# Fitting an antibody to the strands of a Xanthomonas repeat protein

An isoleucine stands out on this site, a branched, greasy side chain among neighbours that are mostly small or polar. It belongs to a hemagglutinin repeat-containing protein from Xanthomonas, possibly a single domain of it, and the binder is an antibody Fv. All structures and outcomes here are computed, so experiments could tell a different story.

Target sequence: GKTRVSTTTTTQTIDQQALTAGGNLILSAGNDVNLVAAKLDAGKGLGVSAGNDINASTLTTVDTSDVLETRKRFRQTTSTSDETVHGTEFSAGGNLAMQAGNDITLTAASAATKEGSITLAAGNDVNLLAASE

Starting antibody: VH: QVQLKQSGPGLVAPSQSLSITCTVSGFFLFMYIFSWVRQPPGKGLEWLGVIDLNENEYYNSALKSRLTISKDNSKSQVFLKMNSLQSEDTARYYCASRLQYPPNTAYWGQGTSVTVSA VL: DVLMTQSPLSLPVSLGDQASISCRSSQSLVDSDGDSDLEWYLQKPGQSPKLLIYKASNRASGVPNRFSGSGSGTDFTLKISRVEAEDLGVYYCFQHLYYPYTFGGGTKLEIK

Structure prediction before any mutation:
Amino acid sequence: GKTRVSTTTTTQTIDQQALTAGGNLILSAGNDVNLVAAKLDAGKGLGVSAGNDINASTLTTVDTSDVLETRKRFRQTTSTSDETVHGTEFSAGGNLAMQAGNDITLTAASAATKEGSITLAAGNDVNLLAASE
Amino acid sequence: QVQLKQSGPGLVAPSQSLSITCTVSGFFLFMYIFSWVRQPPGKGLEWLGVIDLNENEYYNSALKSRLTISKDNSKSQVFLKMNSLQSEDTARYYCASRLQYPPNTAYWGQGTSVTVSA
Amino acid sequence: DVLMTQSPLSLPVSLGDQASISCRSSQSLVDSDGDSDLEWYLQKPGQSPKLLIYKASNRASGVPNRFSGSGSGTDFTLKISRVEAEDLGVYYCFQHLYYPYTFGGGTKLEIK
């Protein structure tokens, strides 16, 4: 499969997008890599590097449903509101590696590899956070 | 800690081929750009070529017909092959690596001394 | 190929002196982001080269602040505000904007 490389000198933000590569998938930034409810899928290695921070954050969606029930002798509208938290998903066929000069912060993220290791290296902190609902 | 350890022959007969292996430890090879550089005795540094993140290879113009750079991500190894060596190819050969970003650190192997003599 | 010309070829100094080394490229080294793709390396006797400056003016990790780089485009300068014994060796500029990448010829910083 084909390798896909996405680099920038400053900050790279992937917002609600899916990036797929049949080979390696590599994201690199001079400052920060920010992933907002992103889906990253590499057929082989998946690598992320940043000079400062790697942040994977969530998106909360709210679904509102109005249901009109019409029956004999009455009519009723019911409104409901559902919140769903969407985190960033990392999937690799091989090794999955993240390297940040300062912090790696993953909020409600999932990471999986088929045949490899998952390695996170930060100059300061690695923060693995659950979502608040 | 990223480390680059080089291996290969020190003495090569004229017109034969040189193969040098650069073995990387500390991080996964697929995320790094790799270059080869040589230095003849008493002379300056000469860039030989690079293999980038997309595995495209670029070479020194004068030497490109004799050079091959390749890598094996599963073995964490980068290779330099040079054909048809002559006495002027006597030099210390270095591998070097870096991330595309951030570019604030470069890692160098210890170098491989290669002498071409009859 | 981009020609990299360094001057002087040899720079004798006394410890504590300021040193200034020049590098000129035959083409502009300004990339699409507006940065100059010019690096400075120091090679001490018997050692591998070590990165000092990247993007013309940024110190690499662990490099003392007595080293400073300046310049843009085609004219670049490396300055050492107070030369120490550990600074002796050969300094190379290196461009990595155009293939093939090229080194300057080197400047030897030496005592007296």

Numbering runs sequentially along each chain. At the start, heavy-chain F30 in CDR-H1 rests against that isoleucine, target I26, while heavy-chain Y101 in CDR-H3 reaches target T7 to T9. Each step applies a few swaps to the current lead, the best design so far.

## The heavy-chain loops and their surroundings

What does heavy-chain F28S + F30L + Y101H do to the starting design? Predicted affinity is lower. In CDR-H1, S28 only grazes target N95 and A97, where phenylalanine packed, and L30 loses target I26 and G47. In CDR-H3, H101 keeps the backbone hydrogen bond to target S49 but leaves G30. Heavy-chain M31 gains some contact and L99 loses some. The smaller side chains probably cover too little surface overall.

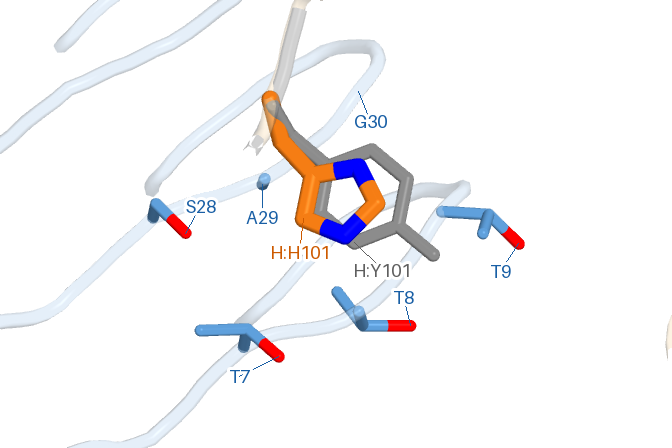
Heavy-chain Y101H near target T7 to T9 and S28 to G30, with the old side chain gray, the new one orange and target residues blue. These views use one predicted model apiece and draw its polar contacts as dashes; the text counts only contacts that most of the models share.

How does heavy-chain F34V + A106L, in CDR-H1 and CDR-H3, compare? Predicted affinity is higher, making this the current lead. Neither position touches the target steadily before or after, and the only gain is heavy-chain L99 meeting target Q99. The swaps may adjust how the loops sit, but the contacts do little to explain the result.

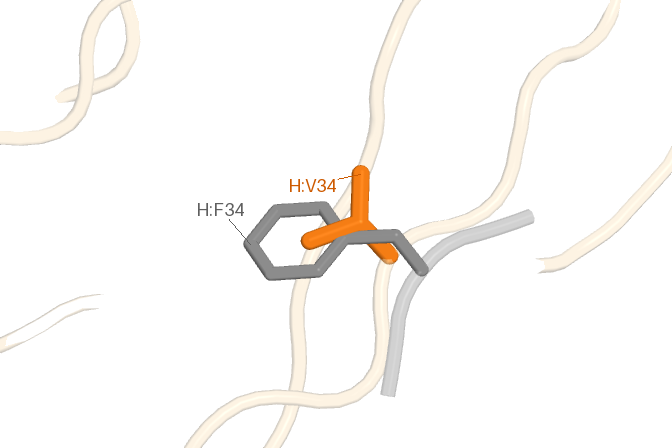
Heavy-chain F34V, with no target residue close enough to draw.

What follows from heavy-chain F28T + Y101Q with light-chain D33F? Predicted affinity is much lower, and the complex cannot be placed reliably. In the lead, heavy-chain F28 covers target N95, A97 and T119, and Y101 spans the threonines and S28 to G30. Removing both rings may cost too much packing. The CDR-L1 swap also puts a bulky ring where aspartate met target T9.

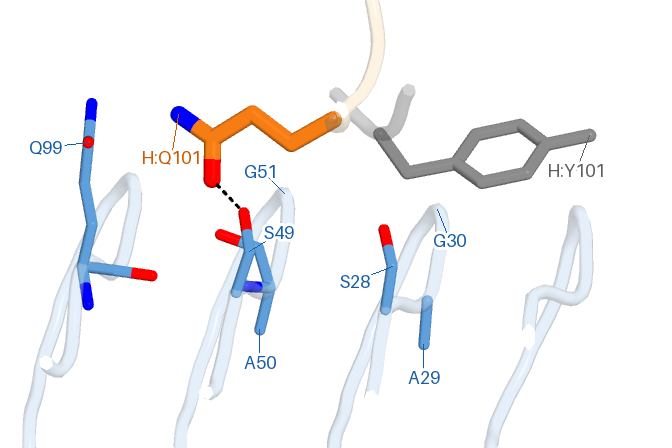
Heavy-chain Y101Q with target S28 to G30, S49 to G51 and Q99.

And heavy-chain L99Y + Y101H with light-chain D33G? This gives lower predicted affinity. Heavy-chain H101 keeps much of tyrosine's footprint and hydrogen-bonds to target T7. However, heavy-chain Y99 loses target S49, light-chain G33 loses T9, and heavy-chain Y32 no longer bonds to target Q99. Those losses plausibly outweigh the new bond.

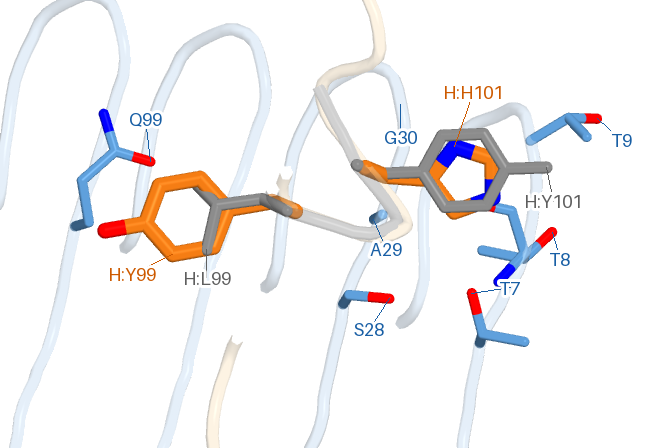
Heavy-chain L99Y + Y101H with target T7 to T9, S28 to G30 and Q99.

## The target's Q99 strand and G51 loop

Where does heavy-chain F27Y + F28P with light-chain V30L take the design? Predicted affinity is higher, and these swaps carry forward. Heavy-chain Y27 keeps phenylalanine's packing on target A97, Q99 and T119 and adds a hydrogen bond to the Q99 backbone. Heavy-chain P28 still meets target N95 and A97 and may stiffen CDR-H1, while light-chain L30, in CDR-L1, has no steady contact.

Nearby, heavy-chain F30 gains target N95, M31 gains I26, and Y101 forms a backbone bond with S28, although the Y32 bond to target Q99 and the L99 contact with S49 disappear. No single swap can take the credit.

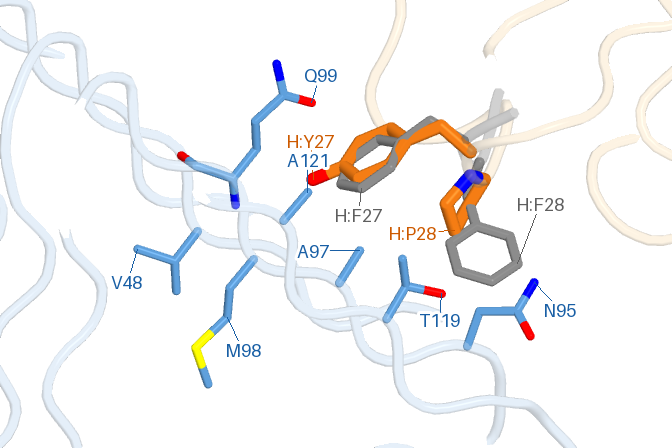
Heavy-chain F27Y + F28P with target N95, A97 to Q99, T119 and A121.

What about heavy-chain Y27F + Y101M + P102Q? The result is higher predicted affinity and a new current lead. The restored F27 gives up its hydrogen bond but spreads onto target M98 and A121. M101 packs on target T7, T9 and S28, without tyrosine's backbone bonds.

Where proline simply leaned on target G51, heavy-chain Q102 hydrogen-bonds to S49 and the backbones of A29 and G51, and packs against A50. Small residues leave backbone accessible, and an amide can both donate and accept hydrogen bonds, so this pairing may well offset what position 101 gives up.

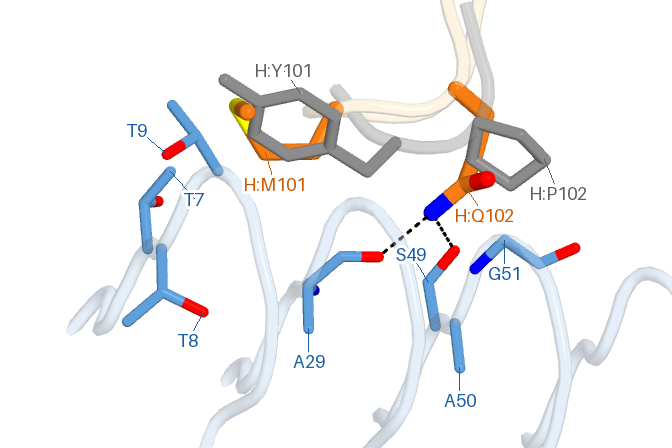
Heavy-chain Y101M + P102Q with target T7 to T9, A29 and S49 to G51.

## The surface around target I26 and A97

How does heavy-chain F30V + N54D fare? Predicted affinity is far lower, with no dependable binding arrangement. The lead's F30 lies across target N24, I26, G45 to G47, N95 and A97. Glycines leave room for a flat ring, and valine is probably too short to fill it. The CDR-H2 swap adds a charge at a position that only brushed target T3 and V5.

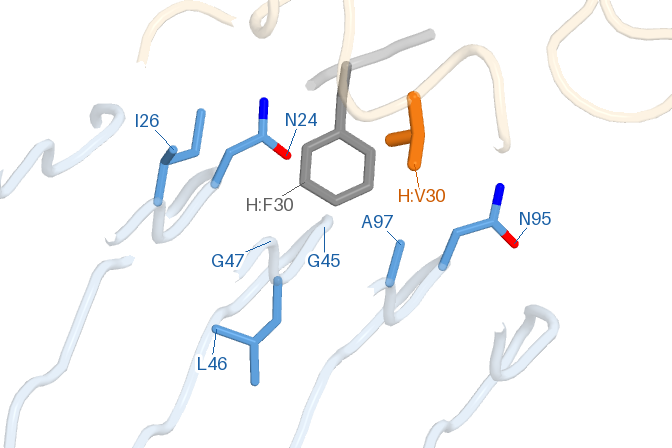
Heavy-chain F30V with target N24, I26, G45 to G47, N95 and A97.

What happens with heavy-chain M31S + Q102N? Again predicted affinity is much lower, and the model settles on no clear complex. Serine is unlikely to replace methionine's nonpolar contact with target I26, G47 and V48. Asparagine keeps glutamine's amide but is one carbon shorter, perhaps leaving target A29, S49 and G51 out of reach.

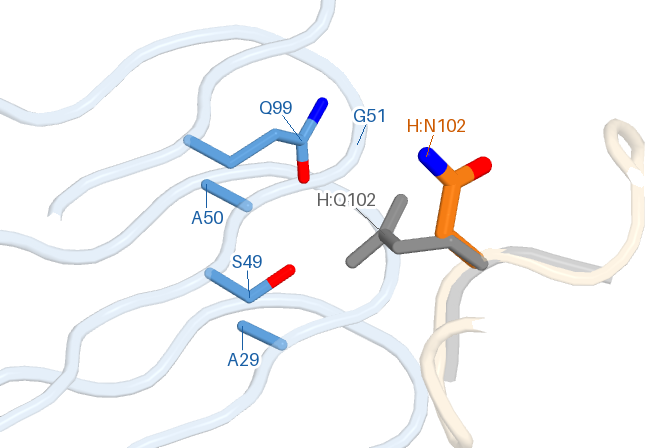
Heavy-chain Q102N, laid onto the earlier design's pose, with target A29, S49 to G51 and Q99.

Does heavy-chain F30L + M31A with light-chain D33S change the picture? It leaves predicted affinity far lower and the docking uncertain. Both heavy-chain swaps shrink side chains that share target I26 and G47, which could leave that patch poorly covered. Light-chain D33 was only skimming target T9, so it has little direct contact to lose.

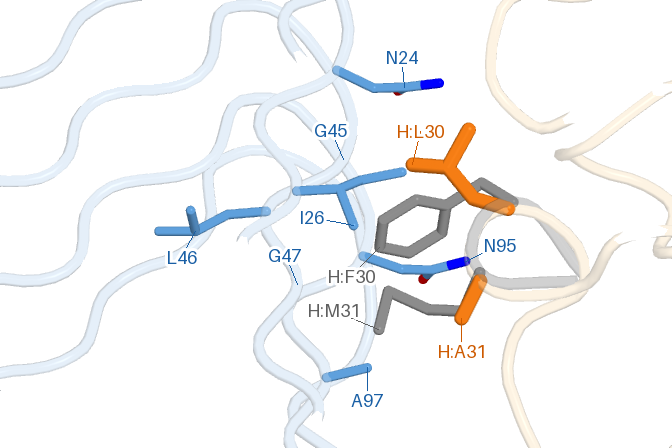
Heavy-chain F30L + M31A, laid onto the earlier design's pose, with target N24, I26, G45 to G47, N95 and A97.

What comes of heavy-chain F27I + P28A + L99T? Much lower predicted affinity, without a trustworthy pose. In the lead, F27 and P28 together cover target N95, A97 to Q99, T119 and A121, while heavy-chain L99 rests on target Q99. Each replacement is smaller, and alanine also relaxes proline's backbone constraint, so both packing and loop shape may suffer.

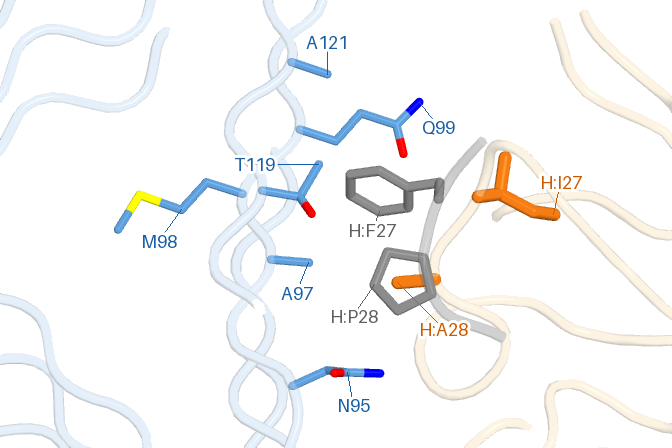
Heavy-chain F27I + P28A with target N95, A97 to Q99, T119 and A121.

How does the design respond to heavy-chain F27M + F30P + L53I? Predicted affinity is far lower, and no convincing complex emerges. Both CDR-H1 phenylalanines go, and neither flexible methionine nor compact proline offers the same broad face. In CDR-H2, isoleucine branches closer to the backbone than leucine, which might disturb the fit against target V5 and I26.

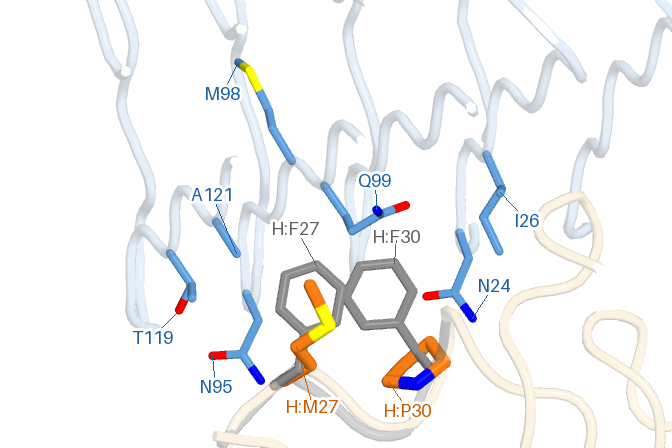
Heavy-chain F27M + F30P, laid onto the earlier design's pose, with target N24, I26, N95, M98, Q99, T119 and A121.

What does heavy-chain F27Y + F30Y + M101S deliver? Predicted affinity is much lower, with the antibody's position unresolved. Y27 appears in an earlier lead, so suspicion falls more on the other swaps. A hydroxyl on heavy-chain residue 30 may be hard to accommodate around target I26, and serine at 101 probably loses methionine's reach to target T7, T9 and S28.

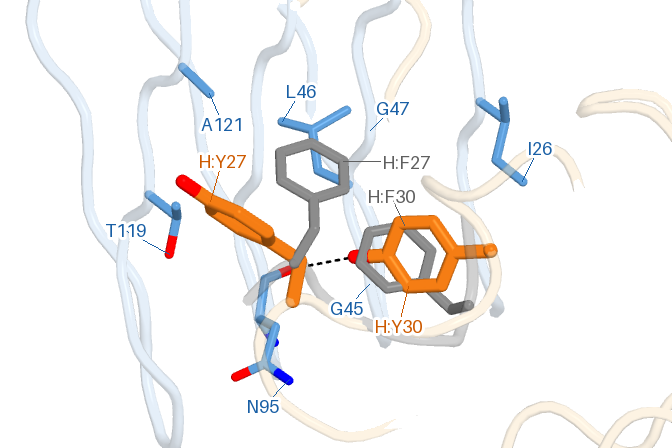
Heavy-chain F27Y + F30Y with target I26, G45 to G47, N95, T119 and A121.

And if the swaps are heavy-chain P28S + F30Y? Predicted affinity is again far lower, and the pose is unreliable. The shared F30Y strengthens the suspicion about the hydroxyl without proving it, since serine also removes the proline ring that sits against target N95, A97 and T119.

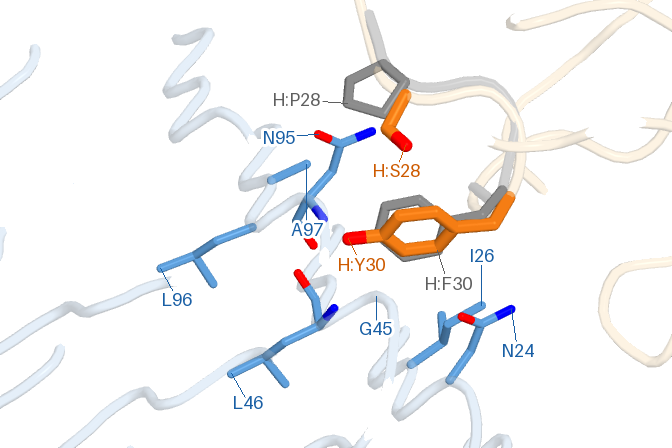
Heavy-chain P28S + F30Y, laid onto the earlier design's pose, with target N24, I26, G45, L46 and N95 to A97.

Where does heavy-chain F27M + F30N land? At much lower predicted affinity, with no well-defined docking. The rings covering target I26 and the A97 to Q99 stretch are both removed. Small, polar asparagine seems a poor partner for the isoleucine, though its effect cannot be separated from methionine's.

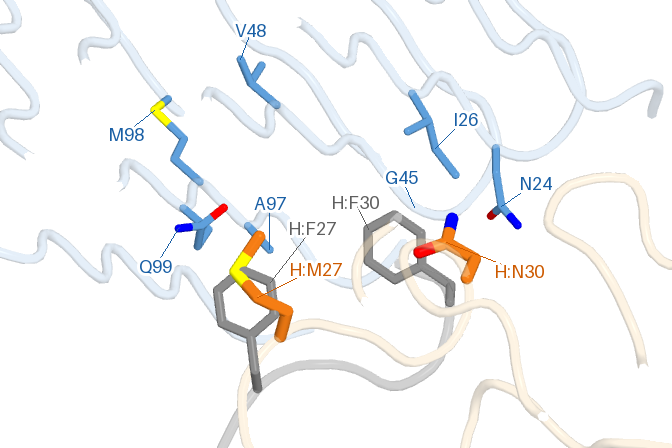
Heavy-chain F27M + F30N, laid onto the earlier design's pose, with target N24, I26, G45, V48 and A97 to Q99.

What is the effect of heavy-chain P28F + N54Q + Q102P? Predicted affinity is lower. Heavy-chain Q54 now packs on target V5, and Y32 regains its bond to target Q99. But heavy-chain P102 has no steady contact, abandoning glutamine's hydrogen bonds. F28 misses target T119, and its neighbour F27 loses M98, T119 and A121. Losses in both loops probably outweigh the gains.

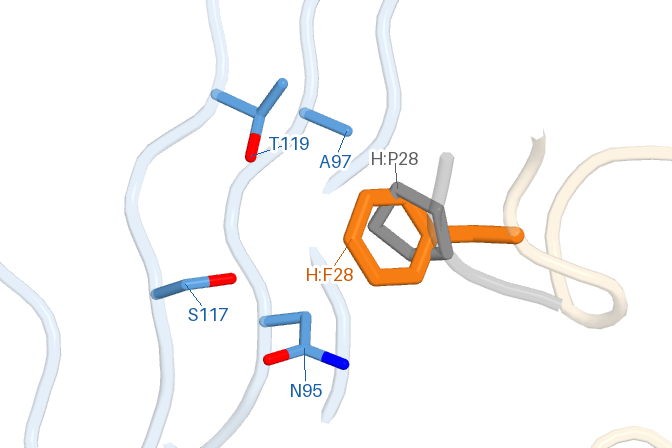
Heavy-chain P28F with target N95, A97, S117 and T119.

## What this surface asks for

The best design comes from step six, with a confidently modelled interface and much higher predicted affinity than the start. It carries heavy-chain F28P + F34V + Y101M + P102Q + A106L and light-chain V30L.

Final antibody: VH: QVQLKQSGPGLVAPSQSLSITCTVSGFPLFMYIVSWVRQPPGKGLEWLGVIDLNENEYYNSALKSRLTISKDNSKSQVFLKMNSLQSEDTARYYCASRLQMQPNTLYWGQGTSVTVSA VL: DVLMTQSPLSLPVSLGDQASISCRSSQSLLDSDGDSDLEWYLQKPGQSPKLLIYKASNRASGVPNRFSGSGSGTDFTLKISRVEAEDLGVYYCFQHLYYPYTFGGGTKLEIK

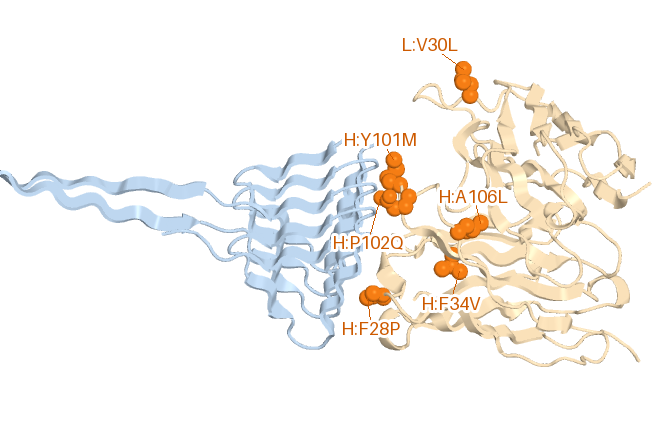
The whole final complex, with the target pale blue, the antibody pale orange and side chains that differ from the start as orange spheres.

The predictions favor broad nonpolar coverage from heavy-chain CDR-H1: phenylalanine at 30 over target I26 and G45 to G47, an aromatic ring at 27 along target A97 to Q99, and proline at 28. Heavy-chain M31 and L53 complete the packing around target I26. In CDR-H3, they favor methionine at 101 against the target's threonines, paired with glutamine at 102 to bond with target A29, S49 and G51.

The changes to avoid are shrinking these side chains, adding polarity at heavy-chain position 30, and shortening or removing the amide at 102. Every variant that replaces heavy-chain F30 has lower predicted affinity, but swaps always come in groups, so each single-position preference remains an inference.